# Substitutions in a nanobody modelled against a Streptomyces aminotransferase-fold enzyme

The starting design is a 112-residue nanobody that sits across two helical stretches of its target, a pyridoxal phosphate-dependent enzyme of the aminotransferase class I/II fold from Streptomyces. The target sequence may represent a single domain.

Target: MAWEHLLQELLTADLTAELSKRRSALDERRQATLNALAVVPGVHVDADARGAFFVFADVSGTHGLRSGDRTISSAADFAELLLAQANVAVVPGSDFAAPDHVRISYTVSPDRLTEALERTGAFVAGLT

Starting design: EVQLVESGGGLVQAGGSLRLSCVASGITRPLDFTAWYRQPPGNERDWVATIVRSMTSYADSVKGRFTVSRDNAKNTLYLQMNSLEPEDTATYYCWDLHYSIWGQGTLVTVSS

The predicted pose of the binder on its target:
């Protein structure tokens, strides 16, 4: 990204090493999030992550499934029901021309990320 | 100081089984988001399996052959590896999200 490129041009050797550690830790967290989402049926993560701090997940595999009396027919339905039933907030991709996707941040604290993934997994596992 | 220590690696014939352990010490909370990785000789580290509390996921290349599990009483993660193939030869590492740490690795060599 342009901001990261500019930072690297301004770095000293010591500052460069510290920034590289931070980027490696974010990349490890992104990879862990991508791999953990594979436990969630009906959710597929595209390799094309557009931000350094989030991933886009294809939730179209949940379309047609039911949460109680509600049928999921869109990523917006998925996001709404996930928030209502599991207290996990994701951003539906209709705001980003990706109507079958949700945006998931992985830069929250490890505790929050772990809880969000567990609640999302339980929510999807409860769909009928 | 938090540490992860892998063990259980060794030489095994193709078709064989091994069980790897990853023992955590110095932790102040249960390990609940951990993963196994492997680094084949001369290659980059590849993801193998993840366990998030009770949920597990696996790389396609090991699905059906490997099982990840956790014993919270022992602060230990396990990787049960069955039907081993020469392509499974690698140094195996465990990793934890909360502490953001790696173990030192344990070498698995699968001979034909």
């Amino acid at each position: 990204m342009a901001w990261e490129h500019l930072l690297q041009e301004l770095l000293t050797a010591d500052l460069t090493a510290e920034l590289s550690k931070r980027r490696s830790a974010l990349d490890e967290r992104r990879q862990a999030t991508l791999n953990a989402l594979a436990v969630v049926p009906g959710v597929h993560v595209d390799a094309d992550a557009r931000g350094a701090f989030f991933v886009f997940a294809d939730v179209s595999g949940t379309h047609g499934l039911r949460s109680g009396d509600r049928t999921i027919s869109s990523a917006a339905d998925f996001a709404e029901l996930l928030l209502a039933q599991a207290n996990v907030a994701v951003v539906p991709g209709s705001d980003f021309a990706a109507p079958d996707h949700v945006r998931i941040s992985y830069t929250v604290s490890p505790d929050r990320l772990t809880e969000a993934l567990e609640r999302t997994g339980a929510f999807v596992a409860g769909l009928t | 100081e938090v540490q992860l220590v892998e063990s259980g690696g060794g030489l095994v014939q193709a078709g064989g089984s091994l069980r790897l352990s990853c023992v955590a010490s110095g932790i102040t909370r249960p390990l609940d988001f951990t993963a196994w990785y492997r680094q084949p000789p001369g290659n980059e580290r590849d993801w193998v399996a993840t366990i998030v509390r009770s949920m597990t996921s696996y790389a396609d290349s090991v699905k059906g052959r490997f099982t990840v599990s956790r014993d919270n009483a022992k602060n230990t993660l396990y990787l049960q590896m069955n039907s081993l193939e020469p392509e499974d030869t690698a140094t195996y590492y465990c990793w934890d999200l909360h502490y953001s740490i790696w173990g030192q690795g344990t070498l698995v060599t699968v001979s034909s």

Numbering runs sequentially along each chain and follows no antibody scheme. Nothing here is measured: the structures are predictions, and each effect comes from comparing one modelled interface with another.

The nanobody's Phe33 lies between the target's helices, while its Trp47, Thr50, Ser57, Trp95 and Trp102 line the helix running from Glu28 to Val39. Its Arg29 and Arg53 form salt bridges to the other helix, and its Met55 and Leu97 bridge the two. Each candidate is built from and compared with the template, meaning the best design so far, which at first is the starting design.

## 1. S57H

Ser57, in the nanobody's CDR2, hydrogen-bonds to the backbone of the target's Asn35 and rests against Ala38 and Val39. With histidine in its place, predicted affinity falls. The candidate has no reliable pose, so its contacts are unknown, but an imidazole ring may fit poorly so close to the helix backbone.

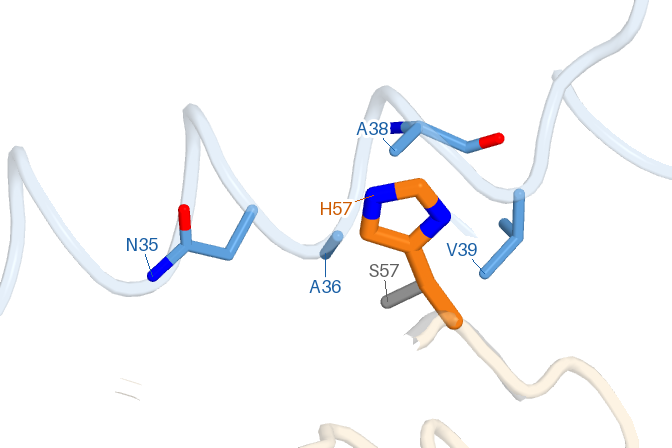
S57H is overlaid on the template's pose beside Asn35, Ala38 and Val39, with the old side chain gray, the new one orange and target residues blue. Dashes in these pictures mark polar contacts in a single prediction; the text counts only contacts that most of the models share.

## 2. M55F

This substitution puts phenylalanine at CDR2 Met55, which packs against the target's Val39, Glu118 and Gly121. Predicted affinity falls sharply, and the binder's placement becomes uncertain. Both side chains are hydrophobic, so shape is the likelier cause: methionine can bend between the helices where a rigid ring cannot.

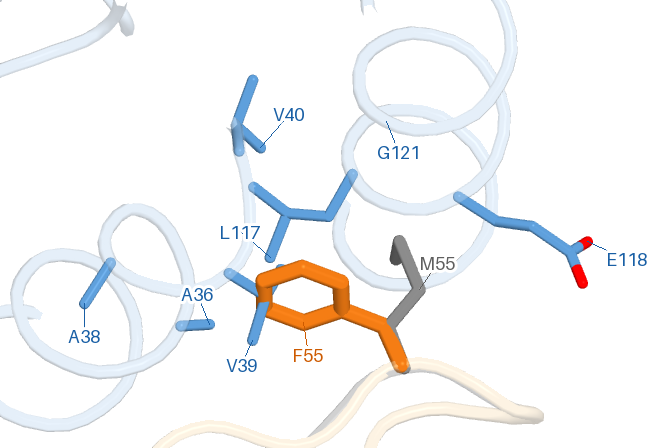
M55F is overlaid on the template's pose near the target's Val39, Glu118 and Gly121.

## 3. W95I

Trp95 of CDR3 hydrogen-bonds to the target's Glu28 and lies against that residue and Ala32. Isoleucine here brings a large fall in predicted affinity, with no dependable docking. It lacks both the indole NH and the broad ring face, and either loss could matter.

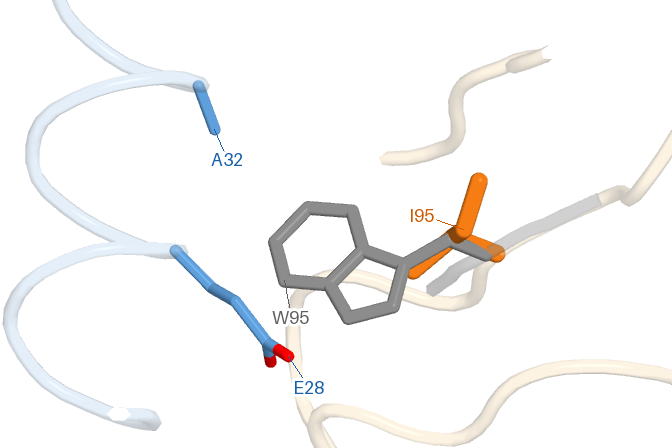
W95I is overlaid on the template's pose with the target's Glu28 and Ala32.

## 4. D32Y

The nanobody's Asp32, in CDR1, only grazes the target's Thr114 and is changed to tyrosine. Predicted affinity falls steeply, and no credible complex emerges. So faint a contact does not explain the loss, though a bulky ring might crowd the interface or disturb the loop.

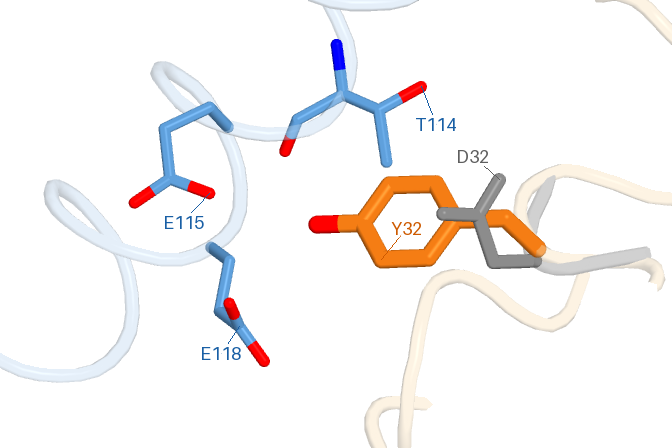
D32Y is overlaid on the template's pose near the target's Thr114, Glu115 and Glu118.

## 5. S57D

Aspartate replaces the binder's Ser57, the hydrogen-bond partner of the target's Asn35 backbone. The result is a large fall in predicted affinity and an unresolved pose. A carboxylate is probably costly to bury against backbone carbonyls and the nonpolar Ala38 and Val39 of the target.

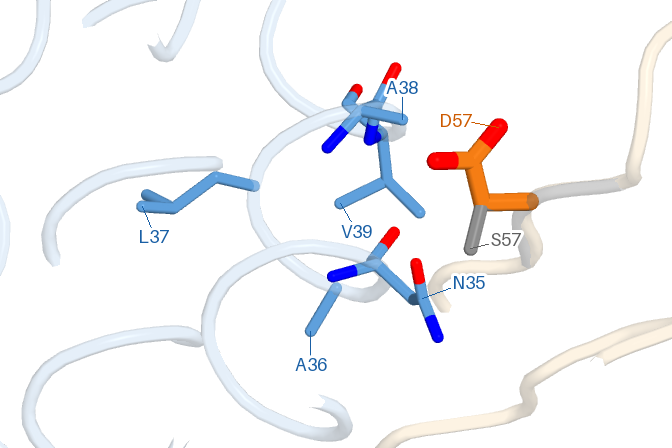
S57D is overlaid on the template's pose along the target's Asn35 to Val39.

## 6. L97S

Leu97 in CDR3 packs against the target's Arg29, Pro110 and Leu113. When it becomes serine, predicted affinity falls heavily and the model cannot place the nanobody with confidence. A short polar side chain presumably leaves this largely hydrophobic patch uncovered.

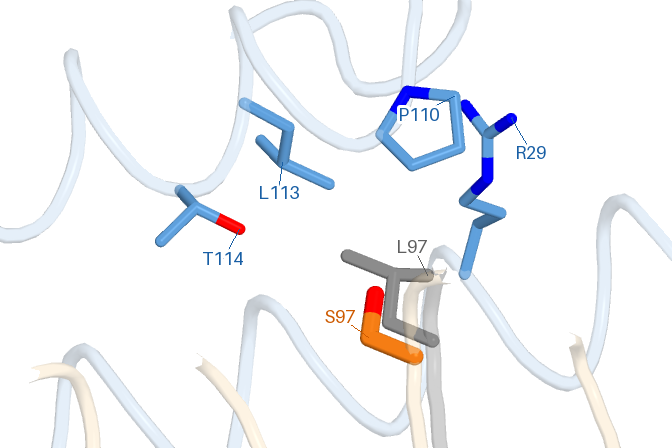
L97S is shown with the target's Arg29, Pro110, Leu113 and Thr114.

## 7. R53E

This candidate reverses the charge of CDR2 Arg53, which lies on the target's Thr114 and Glu118 and forms salt bridges with Glu115 and Glu118. Predicted affinity falls a long way, leaving no trustworthy pose. The likely cause is that attraction to the two glutamates turns into repulsion.

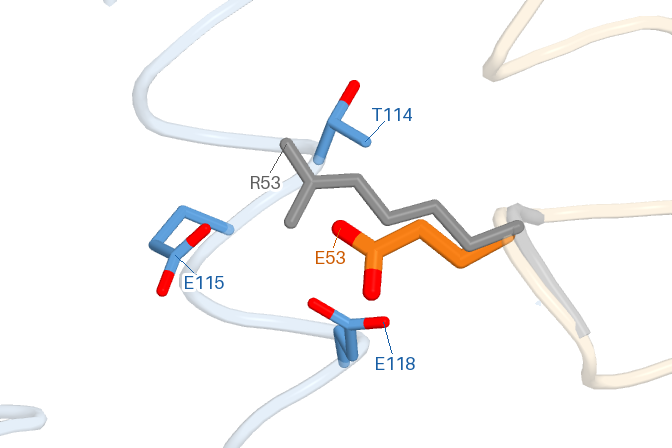
R53E is overlaid on the template's pose facing the target's Thr114, Glu115 and Glu118.

## 8. T56I

Thr56 of CDR2, in marginal contact with the target's Val39, becomes isoleucine. Predicted affinity rises, and this candidate becomes the template. Ile56 touches Val39 just as lightly, so the contacts do not explain the gain. Isoleucine keeps threonine's β-branching and may simply suit the loop or its nonpolar neighbour better.

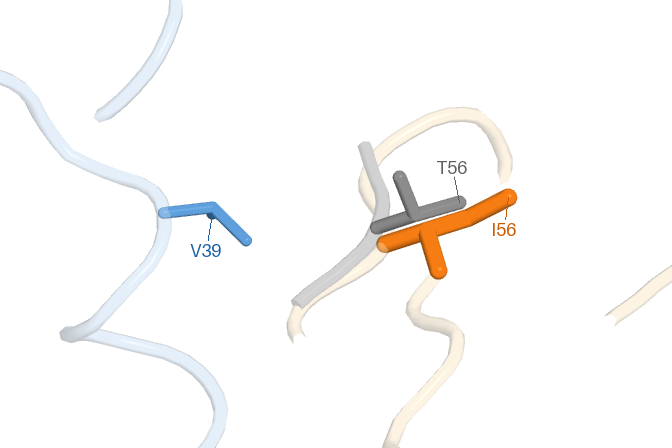
T56I is shown beside the target's Val39.

## 9. L97T

In the new template, the binder's Leu97 rests on the target's Arg29 and Pro110. Substituting threonine makes predicted affinity fall sharply, with no settled binding mode. Threonine has one more methyl group than serine, but apparently still lacks the reach and nonpolar surface of leucine.

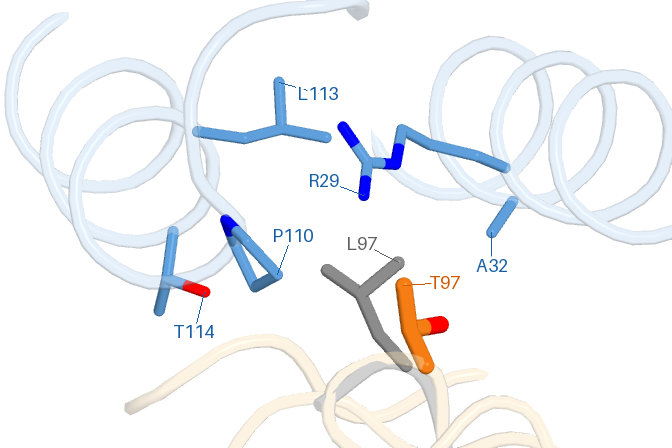
L97T is overlaid on the template's pose near the target's Arg29, Pro110 and Leu113.

## 10. F33D

Aspartate takes the place of CDR1 Phe33, which packs against the target's Ala32, Leu113, Thr114 and Leu117. A large fall in predicted affinity follows, and the docking is unreliable. The substitution probably empties the hydrophobic centre of the interface while placing a charge where it has no partner.

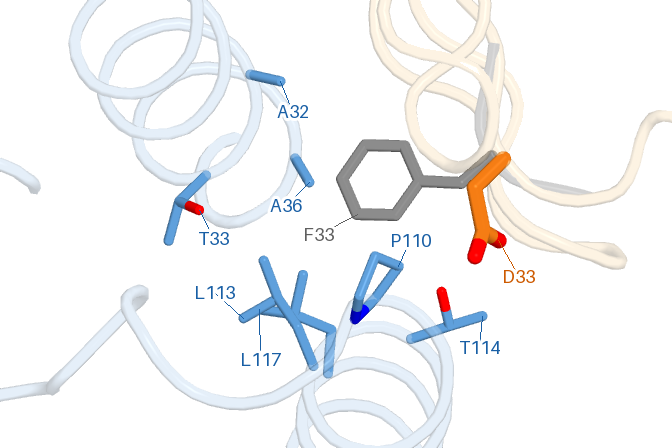
F33D is overlaid on the template's pose among the target's Ala32, Leu113, Thr114 and Leu117.

## 11. S57F

The binder's Ser57, still bonded to the target's Asn35 backbone and touching Val39, is changed to phenylalanine. Predicted affinity falls steeply, and the model finds no convincing arrangement. Nonpolar character is evidently not enough here, perhaps because the ring cannot fit without shifting CDR2.

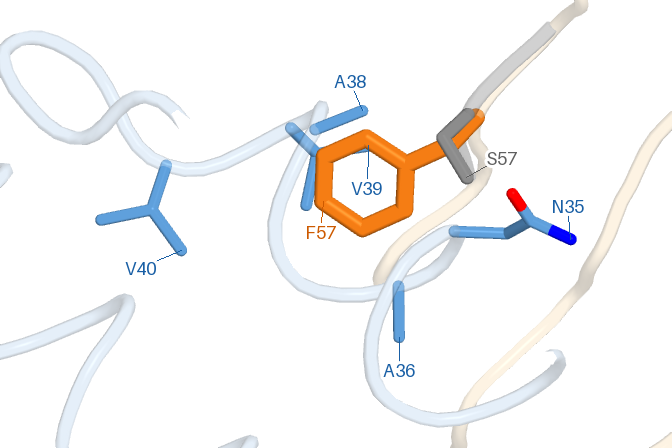
S57F is overlaid on the template's pose near the target's Asn35, Ala38 and Val39.

## 12. T50N

Thr50 of CDR2 packs on the target's Ala36. With asparagine there, predicted affinity falls far below the template's, and the pose is in doubt. Threonine can offer alanine a methyl group, whereas an amide would probably be buried without the hydrogen bonds it needs.

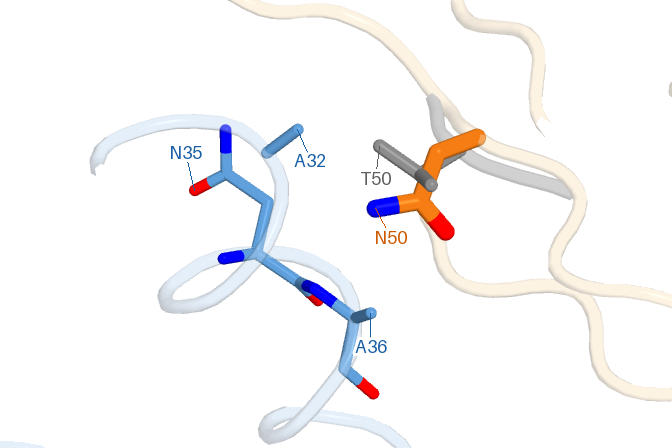
T50N is overlaid on the template's pose with the target's Ala32, Asn35 and Ala36.

## 13. R29E and L97A

The nanobody's Arg29, salt-bridged to the target's Asp111, becomes glutamate, while its Leu97, lying on the target's Arg29 and Pro110, becomes alanine. Together they cause a large fall in predicted affinity, with no firm pose. Charge repulsion and lost packing are both plausible, but their contributions cannot be separated.

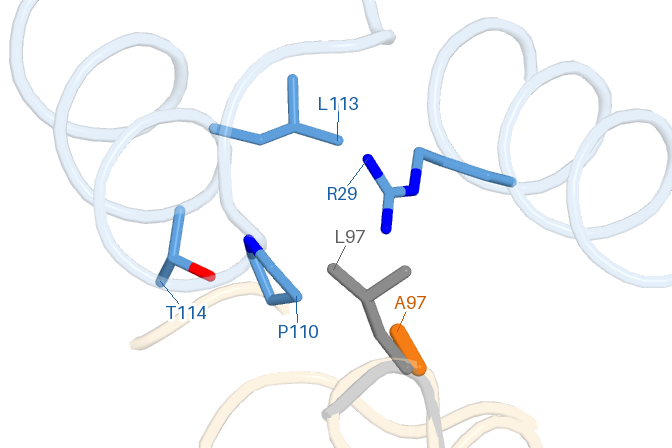
L97A is overlaid on the template's pose near the target's Arg29, Pro110 and Leu113.

## 14. H98T

In the template, CDR3 His98 packs against the target's Pro110 and Asp111 and hydrogen-bonds to Asp111 and Thr114. On substitution with threonine, predicted affinity falls heavily and the binder's position is poorly defined. Threonine can form hydrogen bonds, but is probably too short to reach the same partners.

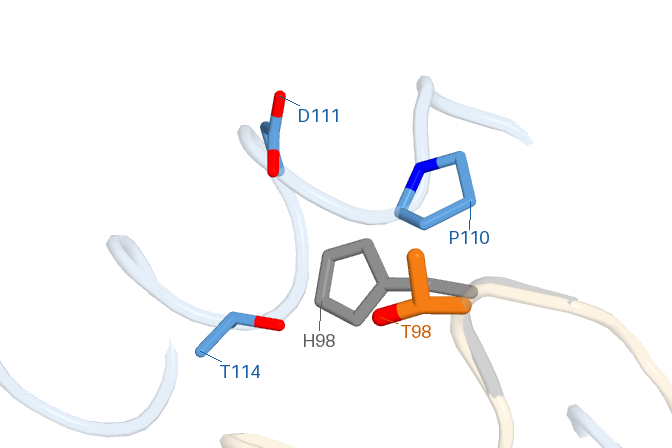
H98T is overlaid on the template's pose with the target's Pro110, Asp111 and Thr114.

## 15. S57W

Tryptophan replaces the binder's Ser57, which contacts the target's Val39 and the backbone of Asn35. Predicted affinity falls. Trp57 loses the hydrogen bond and packs on the target's Ala36, Val39, Val40 and Leu117, while the binder's Met55 loses Val39 and Leu117. Elsewhere, the binder's Trp47 gains Val39, and its Val52 and Ser54 backbone engage Glu118.

The indole seems to take over surface that methionine already covered. Its new packing may explain why it costs less than phenylalanine, so size alone does not rank the residues at this position.

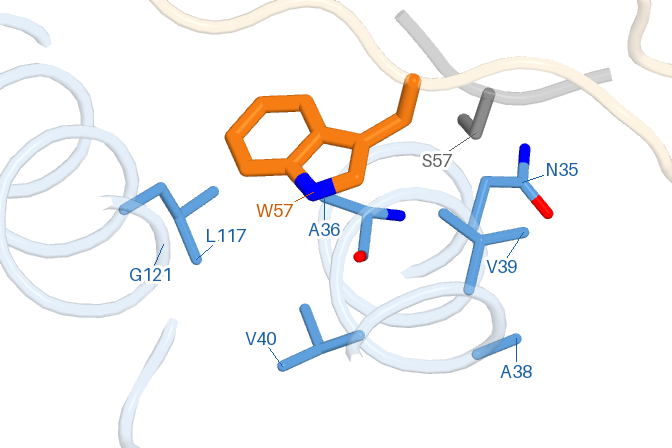
S57W is shown with the target's Asn35, Ala36, Val39, Val40 and Leu117.

## 16. R29K and F33Y

Lysine replaces the binder's Arg29, the partner of the target's Asp111, and tyrosine replaces its Phe33, which sits on Ala32, Leu113, Thr114 and Leu117. Predicted affinity falls sharply, and no pose can be trusted. Lysine may not reproduce arginine's salt-bridge geometry, or the tyrosine hydroxyl may be unwelcome in a nonpolar site. Either substitution, or both, could be responsible.

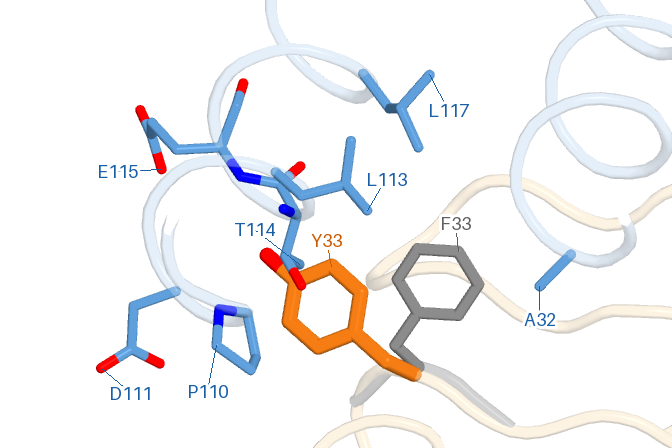
F33Y is overlaid on the template's pose among the target's Ala32, Leu113, Thr114 and Leu117.

## 17. D32S

The binder's Asp32, which just brushes the target's Thr114, becomes serine. Predicted affinity rises, and D32S joins T56I in the template. Ser32 makes the same faint contact, but the binder's Ser54 gains a hydrogen bond to the target's Glu118, and its Met55 trades Glu118 for Ala36. Removing a negative charge near an acidic helix may help, provided the replacement is small, unlike tyrosine.

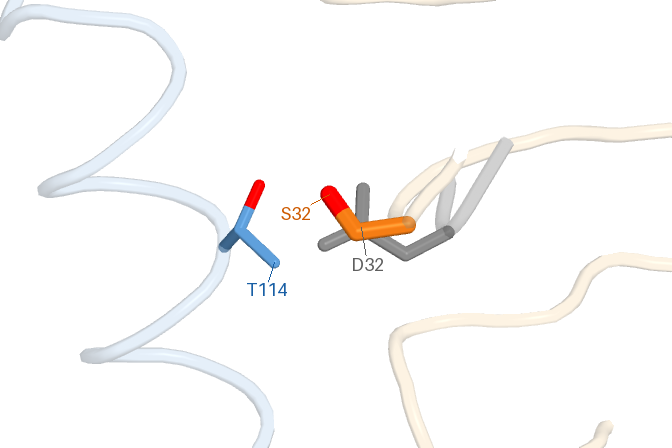
D32S is shown beside the target's Thr114.

## 18. V52I and S57G

In CDR2, Val52, which packs on the target's Thr114, becomes isoleucine, and Ser57, which contacts Val39 and the Asn35 backbone, becomes glycine. Predicted affinity rises, and both substitutions are kept. Ile52 reaches Leu117 as well as Thr114, whereas Gly57 gives up the hydrogen bond and only skims Val39. The binder's Tyr37 now hydrogen-bonds to Asn35, its Met55 regains Glu118 but loses Leu117, and its Phe33 loses Leu113.

The longer isoleucine may fill spare room while glycine lets the loop settle, but neither can be credited alone. The serine's hydrogen bond is evidently dispensable in this setting, so its loss is unlikely to be the whole explanation for the earlier results at position 57.

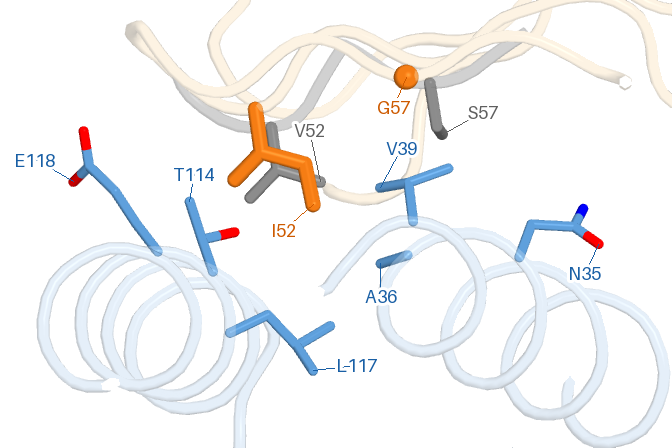
V52I and S57G are shown with the target's Asn35, Val39, Thr114 and Leu117.

## What the predictions favor

The best design overall is candidate 18, which carries D32S, V52I, T56I and S57G. Its interface is confidently modelled, and its predicted affinity is far above that of the starting design.

Final design: EVQLVESGGGLVQAGGSLRLSCVASGITRPLSFTAWYRQPPGNERDWVATIIRSMIGYADSVKGRFTVSRDNAKNTLYLQMNSLEPEDTATYYCWDLHYSIWGQGTLVTVSS

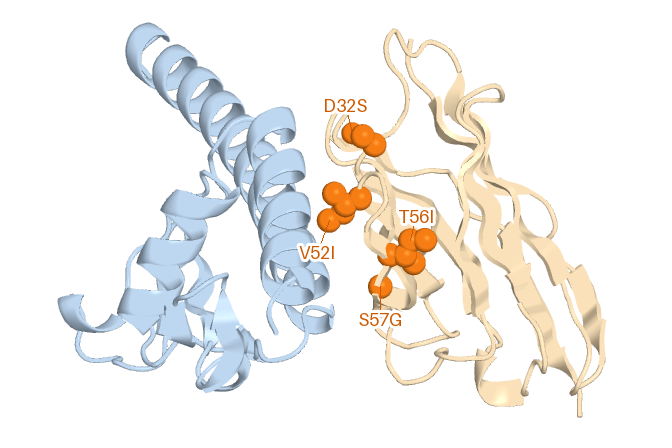
The whole final complex is shown with the target pale blue, the binder pale orange and the side chains that differ from the start as orange spheres.

The predictions favor a hydrophobic centre fitted closely to the target's Ala32, Ala36, Thr114 and Leu117. The binder supplies it with Phe33, flexible Met55 and, in the best design, Ile52. Toward one end, its Leu97 covers the target's Arg29, Pro110 and Leu113, and its Trp95 and Trp102 lie against Glu28. The framework residues Tyr37 and Trp47 meet the target's Asn35.

The target's acidic Asp111 and Glu118 appear to want positive charges and hydrogen-bond donors, provided by the binder's Arg29, Arg53 and Ser54. His98 is also worth keeping, although it is not among the final model's main contacts. At the margins, the models prefer a small neutral residue at binder position 32, isoleucine at 56, and serine or, alongside Ile52, glycine at 57.

They disfavor acidic side chains at binder positions 33, 53 and 57, aromatic rings at 32, 55 and 57, an amide at 50, and smaller side chains at 95, 97 and 98. On this target, predicted affinity is best served by preserving the main packing residues and salt bridges and making small adjustments around them.